User: What surface does this 66-residue minibinder cover on its target, an outer membrane protein beta-barrel domain-containing protein from Cytophagales?

Target: MKKLLLLGLFAMTVTFAQAQSEGDIRLQIGGDYGFDTEFFGLNFGGEYLITDKISAAPNFTIYFPEGGNASTLNIDARYYFTRDILQWYGLVGFTNNWWSAEFMGVKAKESRAGANIGVGGVLKFTDNLAFNPELKYQAQNDGQAVFRFGLVYFLP

Starting binder: SKEEVKKLTFQTMKDFLELVDAVQNGKSPKEIKRLVKKTLRTFLKMLFAGIGEDDEELIEEILKQV

Backbone model:
């Protein structure tokens, strides 16, 4: 019984040897650079493939401004034009920024919602690791271009 | 510094674009691996600089795993 179970699990593992498929989960870590603010932030998030071409990519960025806090939540939908080693996509999404600052005992807090539109790529360099550059426009307030470069881990 | 992080961010993208060009032009696996490690090194330097750290030893140890 245990031998048959192990053989079954092994066979299932072998059948999942596609570059990109429905139900895949990816984790990421990276850096965001805002062209207008010139802020750098640490980004982390995940991606769930809803189909072999469409995914949801929730992600979060923490910035390190002087005298305050800044963070951004993004919920992006990606459409992949390609599905092999080099995976190019377009994205649209929702973003929400949280800013807080304290100056001479005075506190200010702000939250703003907006939209994302952009493009990106995923280039696998091992069976489970990839680079993920992304360029997007965040349409909130005056708007800005944001560049991200990330490292992706493909969950087995 | 702010300037160092900006520089490393753009250098990471530059190294990545060199890697993409090498893949598209069918360069040898050895050359592609070299460019992967180059890109990963710059990326790690960017992340560490972004959090105010500089740990060359840890970066090189991570690169050995690739």
């Amino acid at each position: 019984m245990k031998k048959l179970l192990l053989l079954g699990l092994f066979a299932m593992t072998v059948t999942f040897a596609q570059a990109q498929s429905e139900g895949d989960i990816r984790l990421q870590i990276g850096g965001d650079y805002g062209f207008d603010t010139e802020f750098f932030g640490l980004n982390f998030g995940g991606e769930y493939l809803i189909t072999d071409k469409i995914s949801a990519a929730p992600n979060f960025t923490i910035y390190f401004p002087e005298g305050g806090n800044a963070s951004t939540l993004n919920i992006d939908a990606r459409y992949y034009f390609t599905r092999d080693i080099l995976q190019w996509y377009g994205l649209v999404g929702f973003t929400n920024n949280w800013w807080s600052a304290e100056f001479m005992g005075v506190k200010a807090k702000e939250s703003r919602a907006g939209a994302n539109i952009g493009v990106g790529g995923v280039l696998k360099f091992t069976d489970n690791l990839a680079f993920n550059p992304e360029l997007k426009y965040q349409a909130q307030n005056d708007g800005q271009a944001v560049f991200r470069f990330g490292l992706v881990y493909f969950l087995p | 510094s702010k300037e160092e992080v900006k520089k490393l961010t753009f250098q990471t993208m530059k190294d990545f674009l060199e890697l993409v060009d090498a893949v598209q032009n069918g360069k040898s696996p050895k050359e592609i691996k070299r460019l992967v490690k180059k890109t990963l090194r710059t990326f790690l330097k960017m992340l560490f600089a972004g959090i105010g750290e500089d740990d060359e030893e840890l970066i090189e140890e991570i690169l050995k795993q690739v």

Reply: It lays two helices across a hydrophobic face of the target's strands, including Tyr33, Phe40, Leu123, Phe131, Phe147 and Phe149. All structures and binding effects discussed here are computed predictions, not measurements. Each candidate mutates the best binder so far, the incumbent, and is compared with it.

User: What does T12V do?

Reply: Binder Thr12, in helix 1, rests on target Phe149. The candidate ranks about level, so the starting design stays. Valine, similar in size, keeps that contact, and losing the hydroxyl alone seems to matter little.

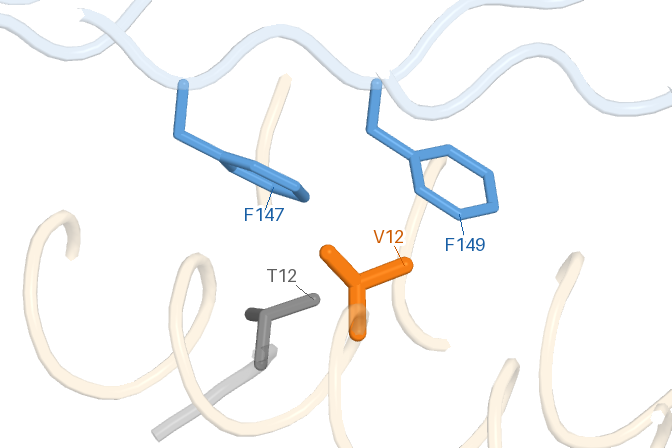
T12V beside target Phe147 and Phe149, with the old side chain gray, the new one orange and target residues blue. Dashes in these pictures mark polar contacts in a single prediction; some don't hold up in repeat predictions, and the text doesn't count them.

User: And L47I?

Reply: Binder Leu47, in helix 2, lies over target Gly30. Predicted binding is weaker. Isoleucine reaches target Leu42 as well, but branching near the backbone may fit this flat spot less comfortably.

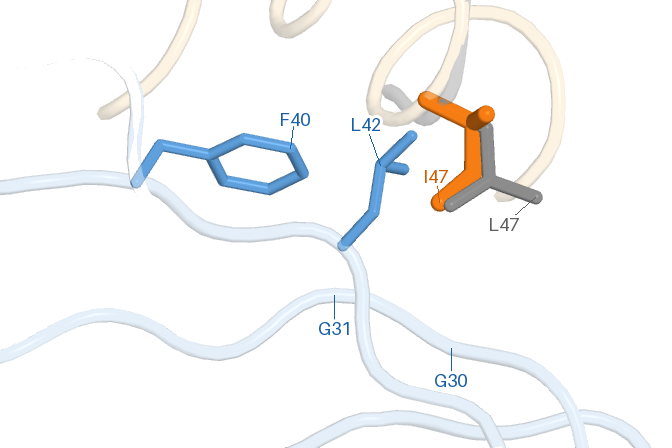
L47I with target Gly30, Gly31, Phe40 and Leu42.

User: What about T12V together with T42S and L63V?

Reply: Binder Thr12 meets target Phe149, while the binder's Thr42 in helix 2 and Leu63 in helix 3 make no lasting contact. This ranks better and becomes the incumbent. Val12 keeps its predecessor's partner, and helix 1 contacts shift: binder Thr9 gains target Tyr33 as binder Phe10 loses it, and binder Met13 trades target Pro133 for Phe35. Since T12V alone is neutral, the other mutations or the combination presumably matter.

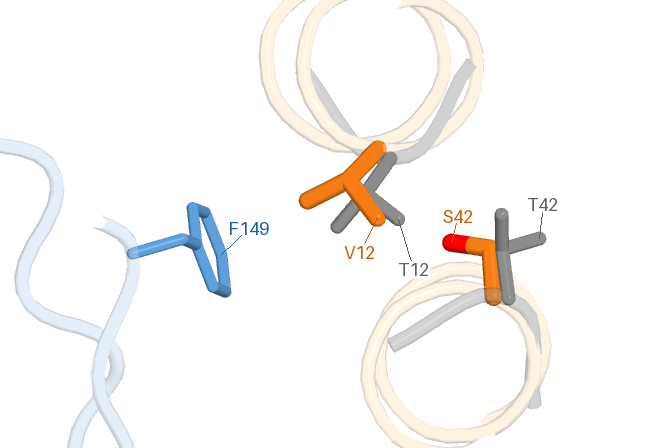
T12V and T42S with target Phe149.

User: How does L40A fare?

Reply: Binder Leu40, in helix 2, leans on target Phe131. The ranking hardly moves, and leucine stays. Alanine still reaches the ring, suggesting that a long side chain is dispensable here.

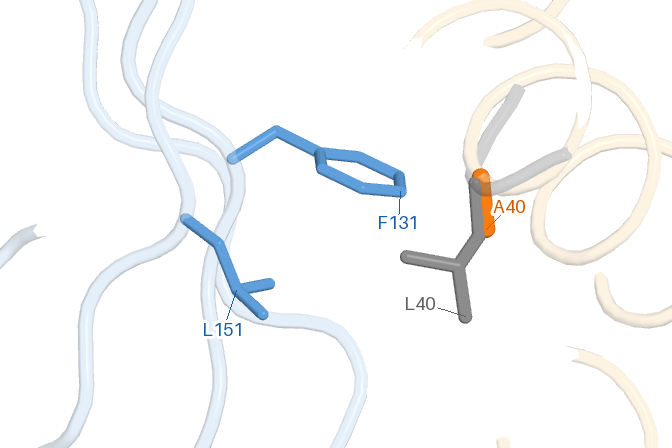
L40A with target Phe131 and Leu151.

User: What happens with K2W, F16Y, F43M and I51E?

Reply: Binder Lys2 grazes target Glu38 and Phe39, and binder Ile51 meets target Lys2, Lys3 and Phe64. Centrally, binder Phe16 sits among target Leu123, Phe131, Pro133 and Phe149, while binder Phe43 covers target Gly30, Phe149, Gly150 and Leu151. The candidate ranks far lower, with no reliable placement. Burying a hydroxyl, removing a ring or adding a charge could each be responsible.

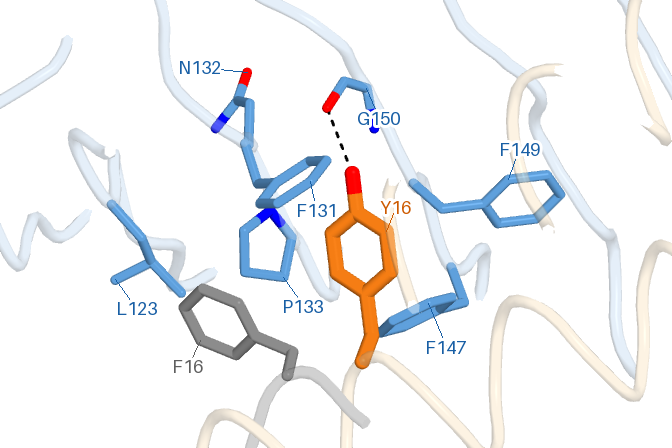
F16Y amid target Leu123, Phe131, Pro133 and Phe149.

User: And V20A?

Reply: Binder Val20, in helix 1, only brushes target Leu123. Predicted binding is stronger, making this the incumbent. Alanine lightly touches target Leu86 and Leu123, and binder Gln24 now rests on target Leu86. The smaller side chain may let the helix settle closer.

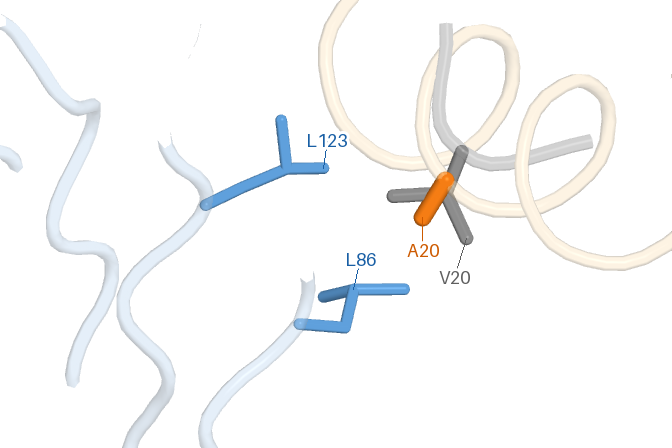
V20A with target Leu86 and Leu123.

User: What of K2L, A20V, V36I and G50D?

Reply: Binder Val36 lies against target Phe125 and Phe131. The other contacts are faint: binder Lys2 with target Phe39, binder Ala20 with target Leu86 and Leu123, and binder Gly50 with target Phe40 and Phe64. This ranks far worse, and its binding position is uncertain. It reverses the helpful V20A and may put a charge beside aromatic rings, though neither cause is isolated.

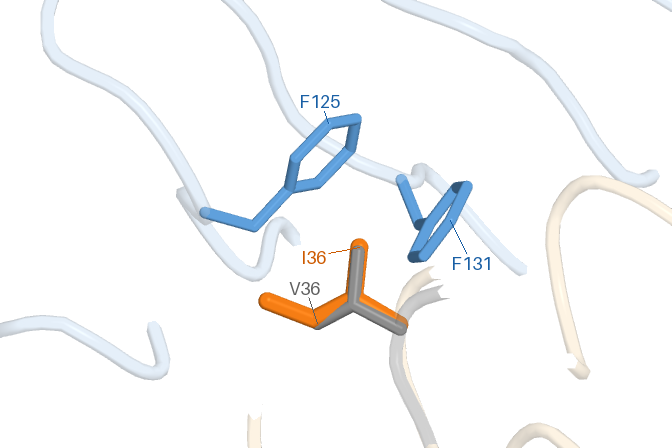
V36I laid onto the earlier pose, with target Phe125 and Phe131.

User: What does I51V do?

Reply: Binder Ile51, in helix 2, touches target Leu42 and Phe64. Predicted binding is essentially unchanged, so isoleucine remains. Valine keeps target Phe64 and exchanges Leu42 for Lys2 and Leu6, while binder Leu58 gains target Leu7, apparently an even trade.

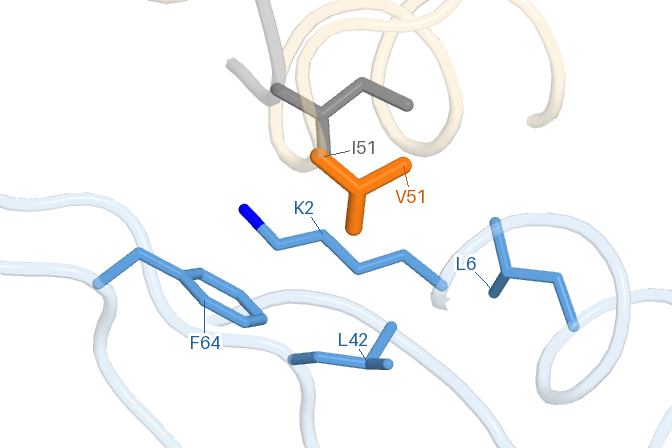
I51V with target Lys2, Leu6, Leu42 and Phe64.

User: And T39R?

Reply: Binder Thr39, in helix 2, sits against target Phe131 and Phe149. The candidate ranks far lower and has no dependable pose. Arginine is probably too long and too charged for the space by those rings.

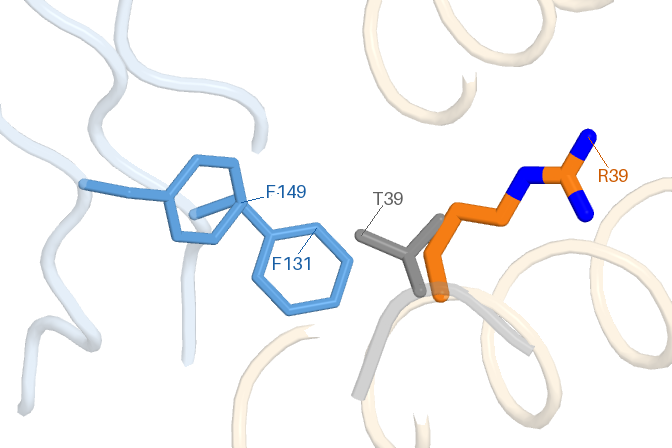
T39R with target Phe131 and Phe149.

User: How about K6H, M13Q and A20G?

Reply: Binder Lys6 lies along target Tyr33 and forms a salt bridge with Glu38. Binder Met13 contacts target Phe35 and Phe147, and binder Ala20 skims target Leu86 and Leu123. Predicted binding is much weaker. Histidine hydrogen-bonds to target Tyr33 but loses the bridge, glutamine keeps only target Phe147, and the contacts with target Leu86 vanish. Lost packing, lost charge pairing and glycine's tendency to loosen helices may all contribute.

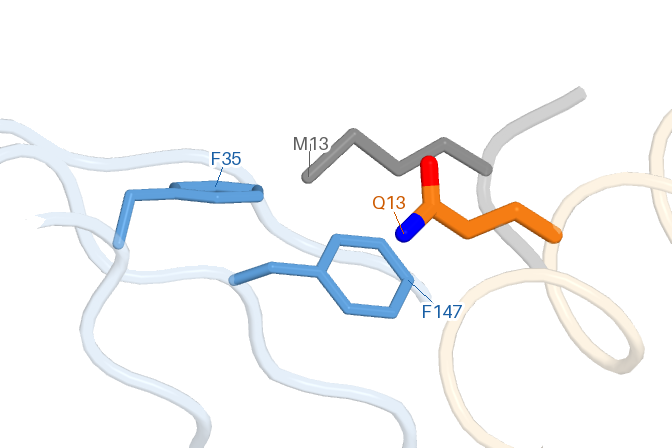
M13Q with target Phe35 and Phe147.

User: What comes of L19V, V36L, F43W and L47F?

Reply: Binder Leu19 touches target Leu123 and Phe131, and binder Val36 touches target Phe125 and Phe131. Binder Phe43 covers the target's Gly30 and Phe149 to Leu151, sharing that glycine with binder Leu47. The set ranks far worse. Leucine adds target Leu123, phenylalanine adds target Leu42, and tryptophan hydrogen-bonds to the target Phe149 backbone. However, tryptophan leaves both target glycines, and binder Val19 and Phe16 lose target Phe131. The added bulk may disturb a close fit.

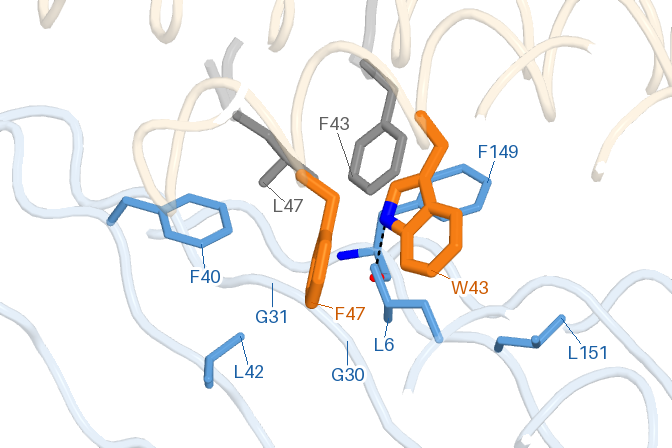
F43W and L47F with target Gly30, Leu42, Phe149 and Leu151.

User: And K2Q?

Reply: Binder Lys2, early in helix 1, just reaches target Phe39. The candidate ranks about the same and is set aside. Glutamine hydrogen-bonds to the backbone of target Glu38, but at this edge water probably offers a comparable partner.

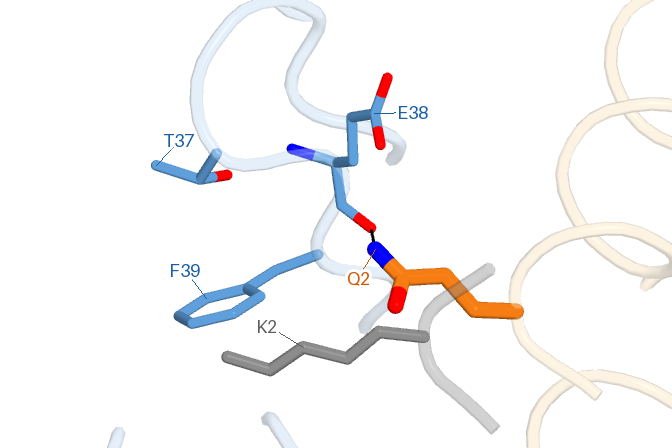
K2Q with target Thr37, Glu38 and Phe39.

User: What about T9V, F10Y, D21N and E53L?

Reply: Binder Thr9 meets target Tyr33 and Phe147, and binder Phe10 meets target Phe35. The binder's Asp21 in helix 1 and Glu53 in a loop have no regular target partner. This ranks higher and becomes the incumbent. Valine and tyrosine preserve the old contacts, while binder Val12 gains target Phe147 and binder Leu47 gains target Phe40. A methyl replacing threonine's hydroxyl plausibly suits the aromatic surroundings, but no single mutation can take the credit.

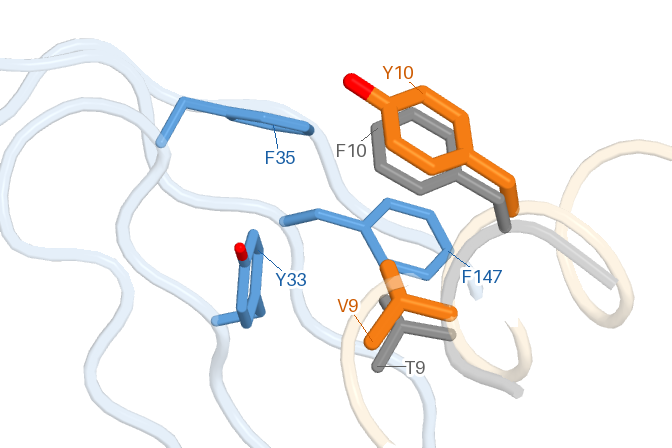
T9V and F10Y with target Tyr33, Phe35 and Phe147.

User: How does V12M fare?

Reply: Binder Val12 now rests on target Phe147 and Phe149. The candidate ranks lower. Methionine keeps both, and binder Val23 gains target Leu123, but binder Thr39 loses target Phe149. The longer chain may crowd its neighbours.

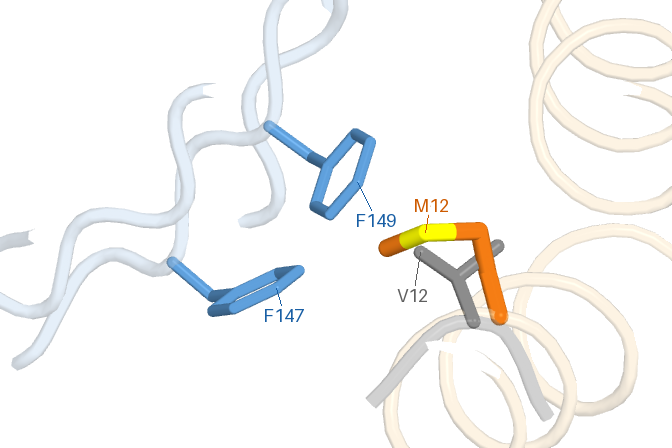
V12M with target Phe147 and Phe149.

User: And L17M, P29E and I51V?

Reply: Binder Leu17 and Pro29, in helices 1 and 2, lack stable target contacts, and binder Ile51 touches target Phe64. The result is roughly a tie, so the incumbent holds. Valine adds target Leu42, while binder Val12 loses target Phe147. These peripheral substitutions appear to be tolerated.

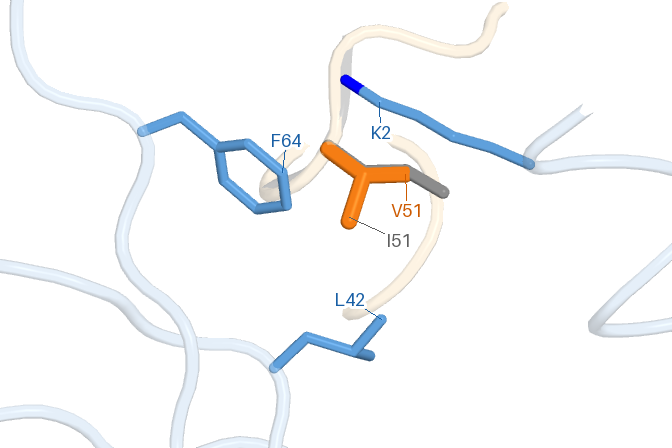
I51V with target Lys2, Leu42 and Phe64, the old binder laid onto the new pose.

User: What do K6Y, V23L and F43Q do?

Reply: Binder Lys6 engages target Tyr33 and Glu38, binder Val23 touches target Ile85, and binder Phe43 covers the patch around target Gly30 and Gly150. Predicted binding is far weaker. Tyrosine keeps target Tyr33 without the salt bridge, leucine moves to target Leu123, and glutamine retains only target Phe149 and Leu151. Glycines leave a shallow floor that a flat ring probably fills better than a polar amide, though the effects cannot be separated.

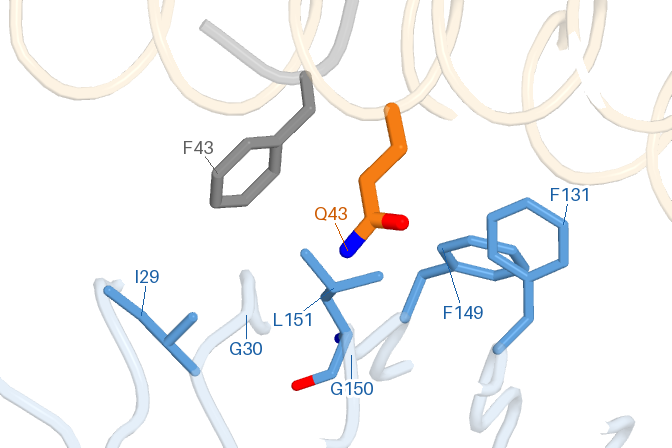
F43Q with target Gly30, Phe149, Gly150 and Leu151.

User: How about V9A, A20T, L40K and M46Q?

Reply: Binder Val9 contacts target Tyr33 and Phe147, and binder Ala20 grazes target Leu86 and Leu123. Binder Leu40 and Met46 meet target Phe131 and Phe40, respectively. The candidate ranks much lower. Alanine loses target Phe147, as does binder Val12. The polar replacements keep their partners, with lysine adding target Phe125, but they probably pay for shedding water against hydrophobic groups.

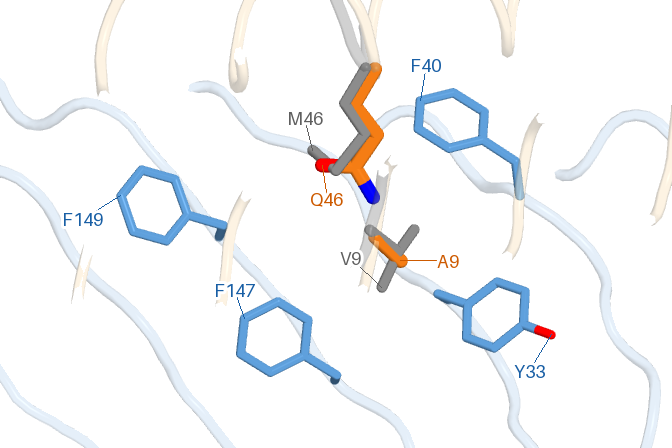
M46Q and V9A with target Tyr33, Phe40, Phe147 and Phe149.

User: And K2L, V12Y, F16M and I51A?

Reply: Binder Lys2 brushes target Phe39, and binder Ile51 meets target Phe64. Binder Val12 lies on target Phe147 and Phe149, beside binder Phe16 in its cluster around target Phe131 and Pro133. This ranks far worse, with no trustworthy pose to explain why. Crowding by tyrosine and loss of the central ring are both plausible.

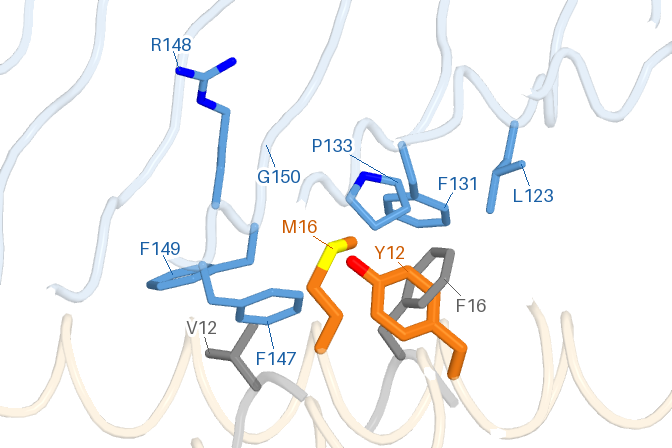
F16M and V12Y with target Leu123, Phe131, Pro133, Phe147 and Phe149.

User: What happens with K6L, V12K, V36Y and L40I?

Reply: Binder Lys6 pairs with target Tyr33 and Glu38, and binder Val12 with target Phe147 and Phe149. Binder Val36 and Leu40 share target Phe131, the valine also touching target Phe125. Predicted binding is much weaker, and the binder sits differently. Leucine meets target Phe35, lysine has no steady partner, and isoleucine meets target Leu123 and Phe125. Tyrosine hydrogen-bonds to the target backbone at Ile85 and Lys124. New charge and bulk may together displace the helices.

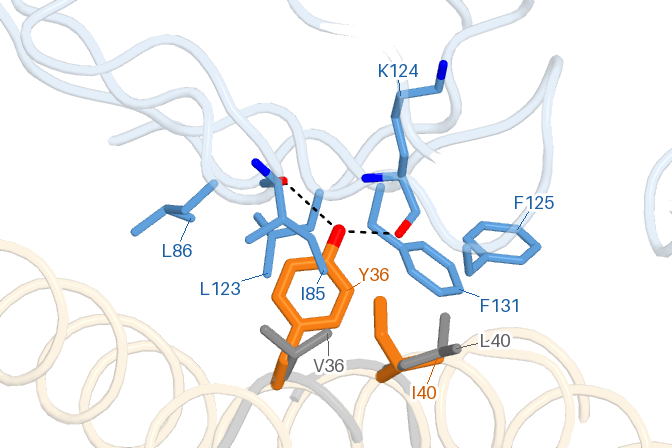
V36Y and L40I with target Ile85, Leu123, Lys124 and Phe125, the old binder laid onto the new pose.

User: Which design ranks highest overall?

Reply: The one carrying T9V, F10Y, T12V, V20A, D21N, T42S, E53L and L63V. It ranks far better than the start, with a confidently predicted interface.

Final binder: SKEEVKKLVYQVMKDFLELANAVQNGKSPKEIKRLVKKTLRSFLKMLFAGIGLDDEELIEEIVKQV

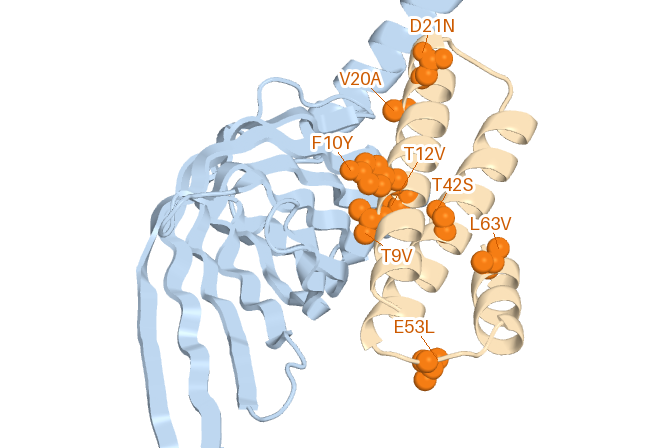
The final complex, with the target pale blue, the binder pale orange and side chains that differ from the start as orange spheres.

User: What does this target want from a binder?

Reply: The predictions favor a closely fitting hydrophobic face. At its centre, binder Phe16 nestles among target Leu123, Phe131, Pro133 and Phe149, and binder Phe43 covers target Gly30 and Gly150, although both rings are only mutated alongside other residues. Around them, the favored binder has compact side chains at Val9, Val12, Ala20, Val36 and Thr39, and longer nonpolar ones at Met13, Leu19, Met46 and Leu47. At the rim, binder Tyr10 meets target Phe35, and binder Lys6 pairs with target Glu38. Binder positions 2, 40 and 51 tolerate some change.

The predictions argue most directly against arginine at binder position 39, methionine at 12 and isoleucine at 47. More tentatively, they disfavor polar groups or extra bulk within the hydrophobic face, even when these bring a new hydrogen bond.